# A nanobody against plastocyanin, side chain by side chain

Our target is plastocyanin from Dryopteris crassirhizoma: AKVEVGDEVGNFKFYPDSITVSAGEAVEFTLVGETGHNIVFDIPAGAPGTVASELKAASMDENDLLSEDEPSFKAKVSTPGTYTFYCTPHKSANMKGTLTVK

And here is the nanobody we start from: QVQLQESGGGLVQAGGSLRLSCAASGHTSSIDSIGWFRQAPGKEREFVGAIGWSSGKTSYADSVKDRFTISRDNAKNTVYLEMNNLKPEDTAVYYCAAVAILGDRGRRLIFQLYWGQGTQVTVSS

A model of the two together, with the target as the first chain:
Amino acid sequence: AKVEVGDEVGNFKFYPDSITVSAGEAVEFTLVGETGHNIVFDIPAGAPGTVASELKAASMDENDLLSEDEPSFKAKVSTPGTYTFYCTPHKSANMKGTLTVK
Amino acid sequence: QVQLQESGGGLVQAGGSLRLSCAASGHTSSIDSIGWFRQAPGKEREFVGAIGWSSGKTSYADSVKDRFTISRDNAKNTVYLEMNNLKPEDTAVYYCAAVAILGDRGRRLIFQLYWGQGTQVTVSS
Repeated sequence: AKVEVGDEVGNFKFYPDSITVSAGEAVEFTLVGETGHNIVFDIPAGAPGTVASELKAASMDENDLLSEDEPSFKAKVSTPGTYTFYCTPHKSANMKGTLTVK
Repeated sequence: QVQLQESGGGLVQAGGSLRLSCAASGHTSSIDSIGWFRQAPGKEREFVGAIGWSSGKTSYADSVKDRFTISRDNAKNTVYLEMNNLKPEDTAVYYCAAVAILGDRGRRLIFQLYWGQGTQVTVSS
């Protein structure tokens, strides 16, 4: 699955912002436009440690941004469920999405 | 290492105009983008618009599109929010925020988010 992160006009959005994949199927996030963005998954309260570890591994470091030199990031989540992700600097602007793993 | 100071807030009648300023100081060459946000009493902070620091490209929330304009004065390290055709619903504390690039980690960029203190805008009917 592929997700564009941002756009050429500067909107803070994921395209699409709702994705459904099979367990372990890769989601490739690719930066579009000049504004820096990242991808970080929320860890649900009470999540099992194995799920929390998967979501951390599927996330960029909260302090990092994609760049023109390396504009793509691949995430994989194997545990079925519905998970939210966001862009750290633009979380207040509601730059977020949903990943459903079947 | 970046400081932001908003100014220009005040009381204005509905239909009127107001221009806010966000003055950046410190390591301003590190700024990637400046955003404007607002928070009305009892509400969550909401996005208003943003400008790319070097590119000048702007984006706006749908609720303010065509009424608000963001610009930058390159010489003064200042971003402006020009608000036209103001409505009582625009009443809020307005904040600016900067995404500043601190350096890199391999091929990734490292950033920090900085917030100003806010300026009150009150639109009377």

Every structure and outcome we discuss comes from computation, and none has been measured at the bench. Residues are numbered sequentially along each chain, without an antibody numbering scheme.

## The site

The site is almost all loop. On one side, the target presents an acidic stretch from Met60 to Glu70. The nanobody's CDR3 lies along it, with Arg105 and Arg108 forming salt bridges and Leu109 and Phe111 making backbone hydrogen bonds. Nearby, the target's Pro89, Ser92, Ala93 and Phe12 offer an uncharged surface, met by Val99, Phe37, Phe47 and Ala50 of the nanobody. At the edge, CDR2 reaches the target's Glu8 and Gly10, and CDR1 reaches its loop from Glu34 to Gly36.

We compare each mutant with the parent sequence, meaning the best design up to that point.

## CDR3 and the loops beside it

Let's begin with R108Q/F111V, which is predicted to weaken binding. In the parent sequence, Arg108 lies against the target's Met60, Asp64 and Leu66 and forms a salt bridge with Glu70. Phe111 covers the target's Glu62 to Leu65, along with Thr88 and Pro89. Glutamine gives up the charge, and valine much of the reach. The mutant has no reliable docked structure, and we cannot divide the blame between the changes.

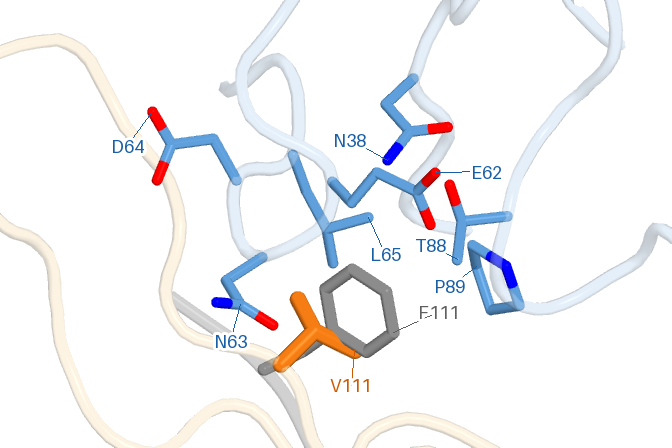
F111V, laid onto the parent's pose near the target's Asn63, Leu65 and Pro89, with the old side chain gray, the new one orange and target residues blue. Throughout, dashed lines are the polar contacts of just the one model drawn; the text follows the consensus of the predictions, so the two can differ.

With L109T, also in CDR3, the modelled interaction gets weaker. Leu109 pairs its backbone with that of the target's Leu65 and rests against Ser67. Threonine could make the same backbone bond, but it is shorter and more polar, so perhaps it covers this spot less well. The mutant's placement is too uncertain to check.

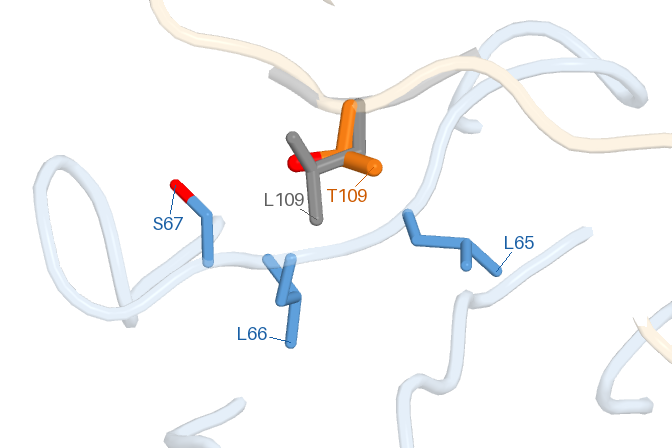
L109T beside the target's Leu65, Leu66 and Ser67.

Over in CDR2, T58I leaves predicted affinity about where it was. Thr58 only grazes the target's Val9, so there may be little to gain or lose. The mutant cannot be placed with confidence either, and the parent sequence stays.

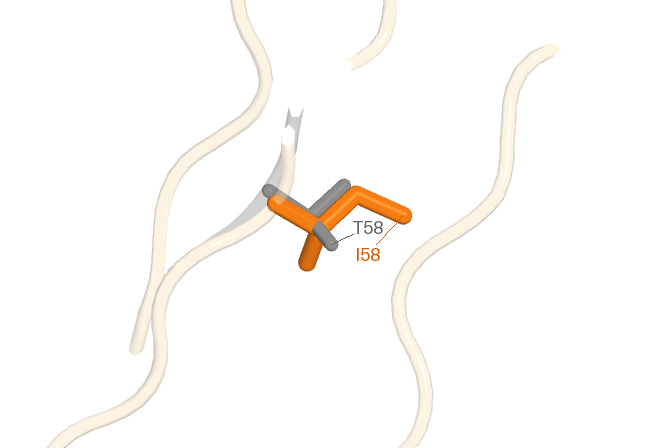
T58I, with no target residue close enough to be drawn.

The pair D32Y/F111Y is disfavored by the calculation. Asp32, in CDR1, hydrogen bonds to the backbone of the target's Gly36, and tyrosine puts a bulky ring in place of that small acid. At 111 the ring stays and gains a hydroxyl. No dependable pose emerges, and this mutant alone cannot tell us which change is responsible.

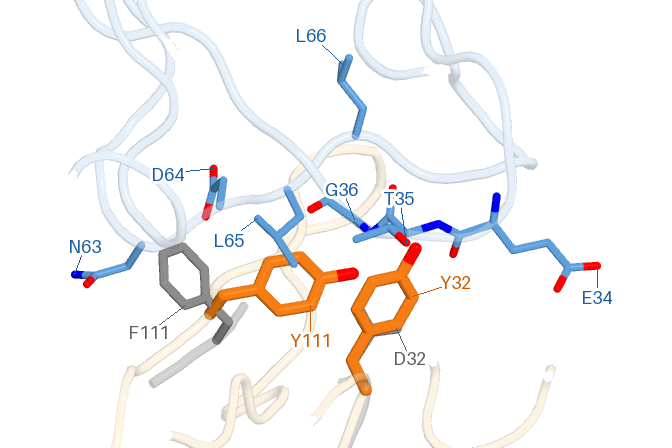
D32Y/F111Y, laid onto the parent's pose, with the target's Glu34 to Gly36 and Asn63 to Leu66.

Next comes A50D, and predicted affinity falls. Ala50, in CDR2, sits against the ring of the target's Phe12. We have no trustworthy structure for the mutant, but a likely explanation is that a carboxylate pressed against an aromatic face loses its water and finds no partner in return.

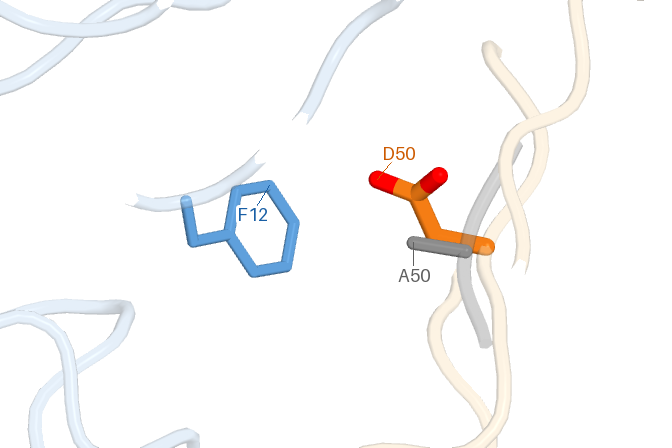
A50D next to the target's Phe12.

## Along the CDR3 loop

F111S is predicted to destabilize the complex. Serine is far too small to span the distance from the target's Asn63 and Leu65 to Pro89, as phenylalanine does. The mutant's binding mode is unresolved, but we can reasonably infer that the ring's coverage matters.

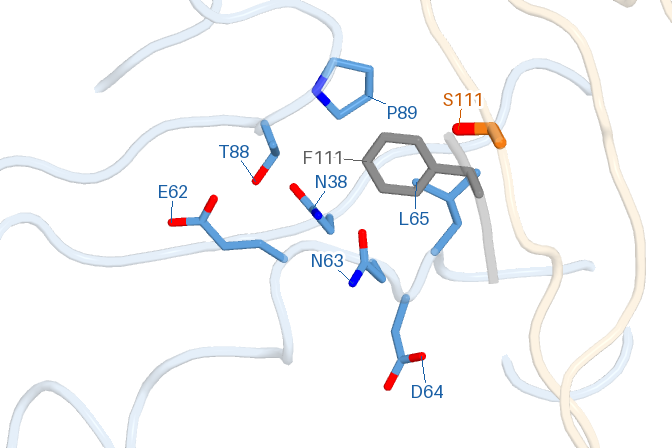
F111S among the target's Glu62 to Leu65, Thr88 and Pro89.

Now take F111Y by itself: the modelled interaction gets stronger. Tyr111 keeps the backbone hydrogen bond to the target's Asn63 and still lies against Asp64, Leu65 and Pro89. The Thr88 contact drops away, while a hydrogen bond to the backbone of Glu62 appears. A ring with a polar tip seems to suit a patch that mixes hydrophobic side chains with exposed backbone. This also points to D32Y as the liability in the earlier pair, at least in that combination. F111Y joins the parent sequence.

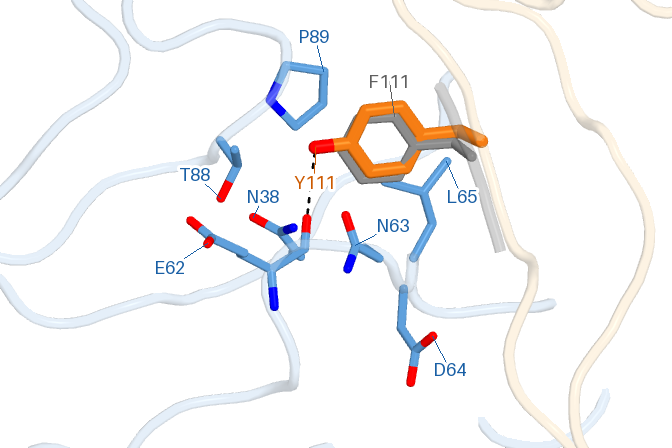
F111Y with the target's Glu62, Asn63, Asp64, Leu65 and Pro89.

On this new background, D104Y is predicted to weaken binding. Asp104 has no persistent contact with the target, and the tyrosine merely brushes its Ser67 and Asp69. Meanwhile the nanobody's Arg108 loses its hydrogen bond to the backbone of the target's Glu70. The ring may be disturbing the loop for very little return.

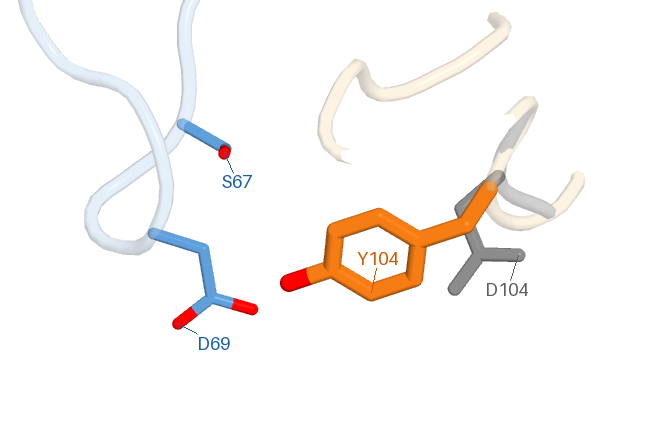
D104Y near the target's Ser67 and Asp69.

With V99T, predicted affinity falls sharply. Val99, at the base of CDR3, rests against the target's Pro89. Threonine has almost the same shape, with a hydroxyl replacing a methyl group, yet the mutant has no convincing pose. The inference is that this spot needs a nonpolar surface, and that matching the shape is not enough.

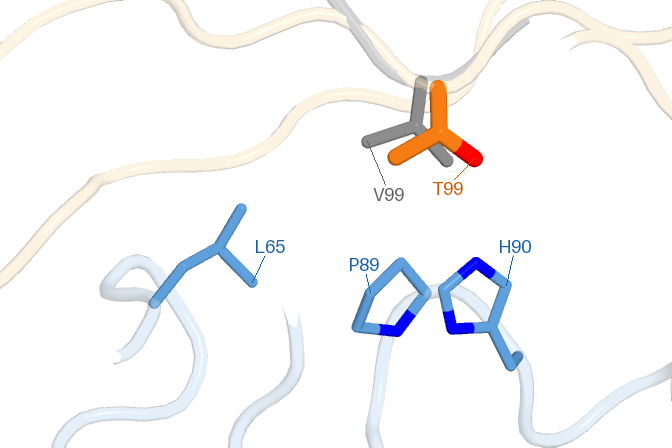
V99T, laid onto the parent's pose near the target's Leu65, Pro89 and His90.

## Around the target's Phe12, Glu34 and Asn63

Back in CDR2, G52L is predicted to strengthen binding by a large margin. Glycine has no side chain and makes no lasting contact here. Leucine reaches the target's Phe12 and Glu34, and the nanobody's Ser55 gains a hydrogen bond to that glutamate.

There are losses too. The nanobody's Asp32 and Tyr111 give up their hydrogen bonds to the backbone of the target's Gly36 and Asn63, respectively, and Arg108 no longer nestles against Glu70. Filling the space beside Phe12 with a hydrophobic group apparently outweighs all of that. We carry G52L forward.

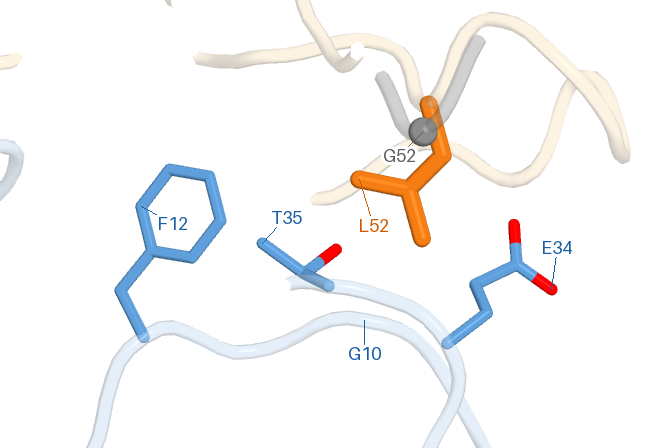
G52L with the target's Gly10, Phe12, Glu34 and Thr35.

I110S, in CDR3, makes no real difference to the modelled interaction. Ile110 only skims the target's Asn63 and Asp64, and serine skims Asn63 alone. Elsewhere, the nanobody's Asp32 and Arg108 recover the contacts they just lost, while its Ser54 loses a hydrogen bond to the target's Glu34. The side chain at 110 looks peripheral, and we keep isoleucine.

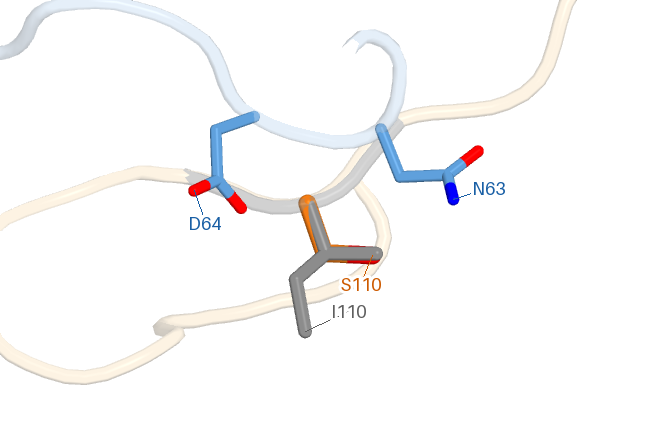
I110S beside the target's Asn63 and Asp64.

S33V/S55R is strongly disfavored by the calculation. In CDR1, position 33 trades faint contact with the target's Phe12 and His90 for faint contact with Phe12 and Thr35. In CDR2, Arg55 replaces the serine's hydrogen bond to the target's Glu34 with a salt bridge and side-chain contact, while the nanobody's Ser54 loses its bond to Glu34. These contacts do not explain so large a drop, and neither change is tested alone. Notice that a new salt bridge is no guarantee of progress.

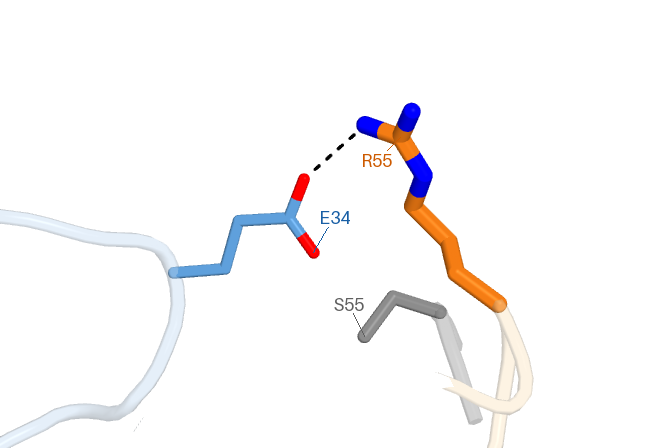
S55R facing the target's Glu34.

## The acidic loops and CDR1

We return to D104Y, now with Leu52 in place, and predicted affinity falls. The ring again makes only glancing contact with the target's Ser67 and Asp69. The nanobody's Arg108 loses both its contact with the target's Leu66 and its bond to the Glu70 backbone, and Tyr111 loses contact with Asp64. The cost seems to be paid by neighbors in the loop.

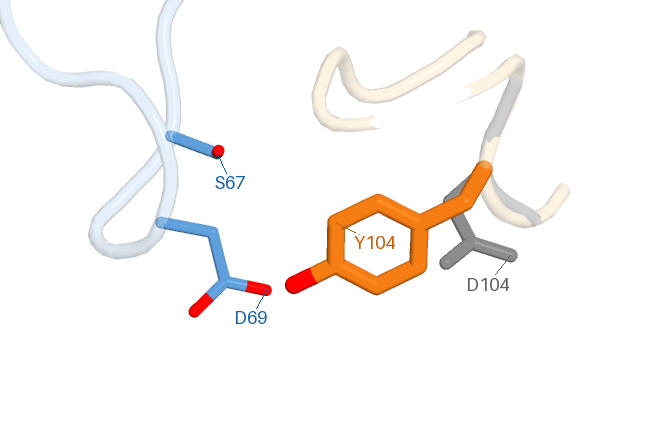
D104Y, in the Leu52 background, near the target's Ser67 and Asp69.

L109Y is predicted to destabilize the complex. Tyrosine keeps the backbone pairing with the target's Leu65 and the contact with Ser67, so its extra bulk brings no new partner. The nanobody's Arg108, next door, loses its hydrogen bond to the target's Glu70 backbone. With both threonine and tyrosine disfavored, leucine may simply be the best fit of the three in size and polarity.

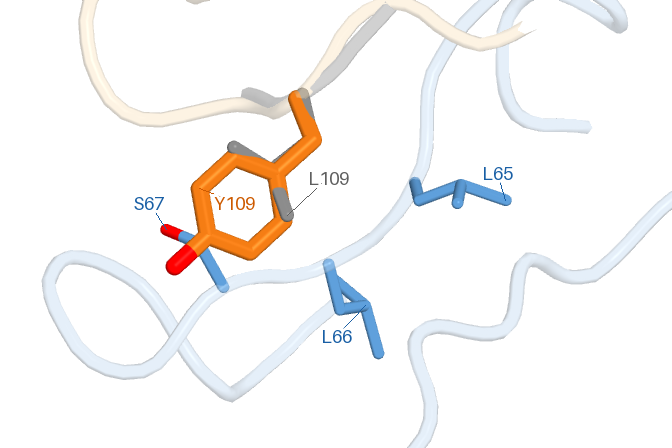
L109Y alongside the target's Leu65, Leu66 and Ser67.

For S55N/R105A, the modelled interaction gets much weaker. Ser55 hydrogen bonds to the target's Glu34, and Arg105 forms salt bridges with its Asp61 and Asp64. Alanine cannot replace that charge, and asparagine alters the reach of the donor at 55. Either could matter, and without a credible structure or separate mutants we cannot tell them apart.

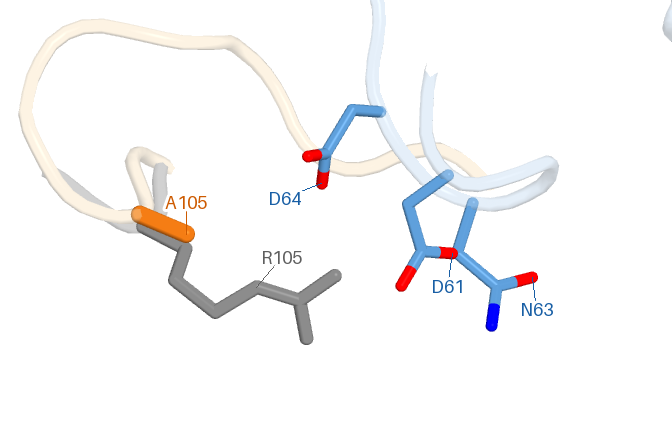
R105A opposite the target's Asp61, Asn63 and Asp64.

Now consider D32E/D104Y, which is predicted to strengthen binding. In the parent sequence, Asp32 hovers at the edge of the target's Glu34 to Gly36. Glutamate, one methylene longer, lies against Thr35 and hydrogen bonds to the Gly36 backbone. Tyr104 now settles against the target's Ser67 and Asp69, and the nanobody's Lys57 gains a salt bridge to Glu34. In exchange, the nanobody's Ser54 loses its bond to Glu34, and Arg108 loses hold of Leu66 and the Glu70 backbone.

Since D104Y alone is disfavored on this same parent, Glu32 appears to tip the balance. But D32E is never tested alone, so we cannot say whether the tyrosine now helps or is just tolerated. Both changes enter the parent sequence.

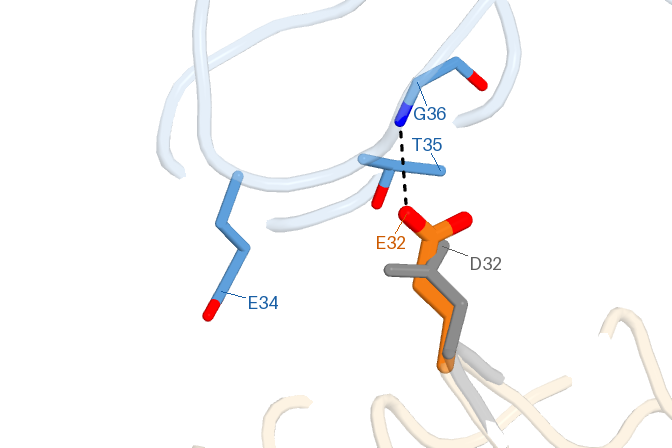
D32E with the target's Glu34, Thr35 and Gly36.

With I34V, in CDR1, predicted affinity is essentially unchanged. Neither isoleucine nor valine makes sustained contact with the target, so trimming a methyl group plausibly goes unnoticed at the interface. Ile34 stays.

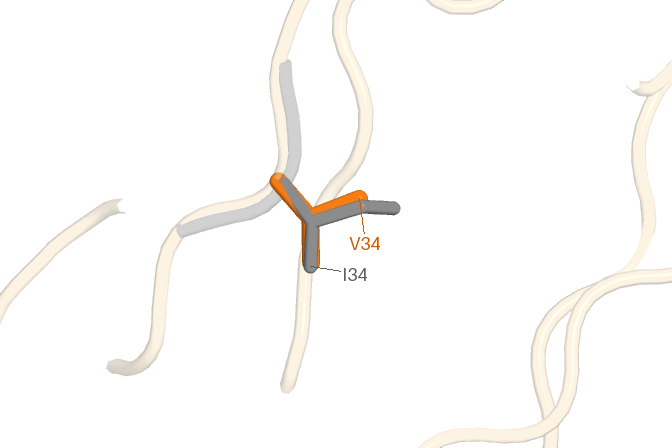
I34V, with no target residue near enough to be shown.

## The whole interface

The best design overall carries D32E/G52L/D104Y/F111Y. It is predicted to bind far more strongly than the starting nanobody, and its interface is modelled with confidence.

Here is its sequence: QVQLQESGGGLVQAGGSLRLSCAASGHTSSIESIGWFRQAPGKEREFVGAILWSSGKTSYADSVKDRFTISRDNAKNTVYLEMNNLKPEDTAVYYCAAVAILGYRGRRLIYQLYWGQGTQVTVSS

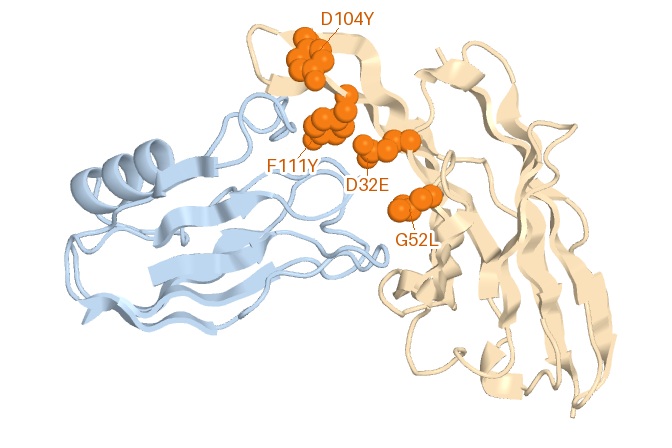
The final complex, with the target pale blue, the nanobody pale orange and the side chains that differ from the start as orange spheres.

So what does this target want? The predictions favor nonpolar cover over its Phe12 and Pro89: Ala50 and Leu52 for the former and Val99 for the latter, with the framework's Phe37 and Phe47 against Ser92, Ala93 and Phe12. Along the target's acidic stretch, they favor tyrosine at 111, offering a ring and a hydrogen bond, and leucine at 109. The best design also keeps Arg105 and Arg108 opposite the target's Asp61, Asp64 and Glu70, though neither arginine is tested alone.

At the target's Glu34 to Gly36, the favored arrangement has the nanobody's Ser55 and Lys57 engaging the glutamate and its Glu32 reaching the backbone, with Tyr104 supported only in the company of Glu32. The changes tried at nanobody positions 34, 58 and 110 matter little. The predictions argue against charge at 50, a hydroxyl at 99, a small side chain at 111, and added bulk in CDR3 that gains little contact while loosening the hold of Arg108.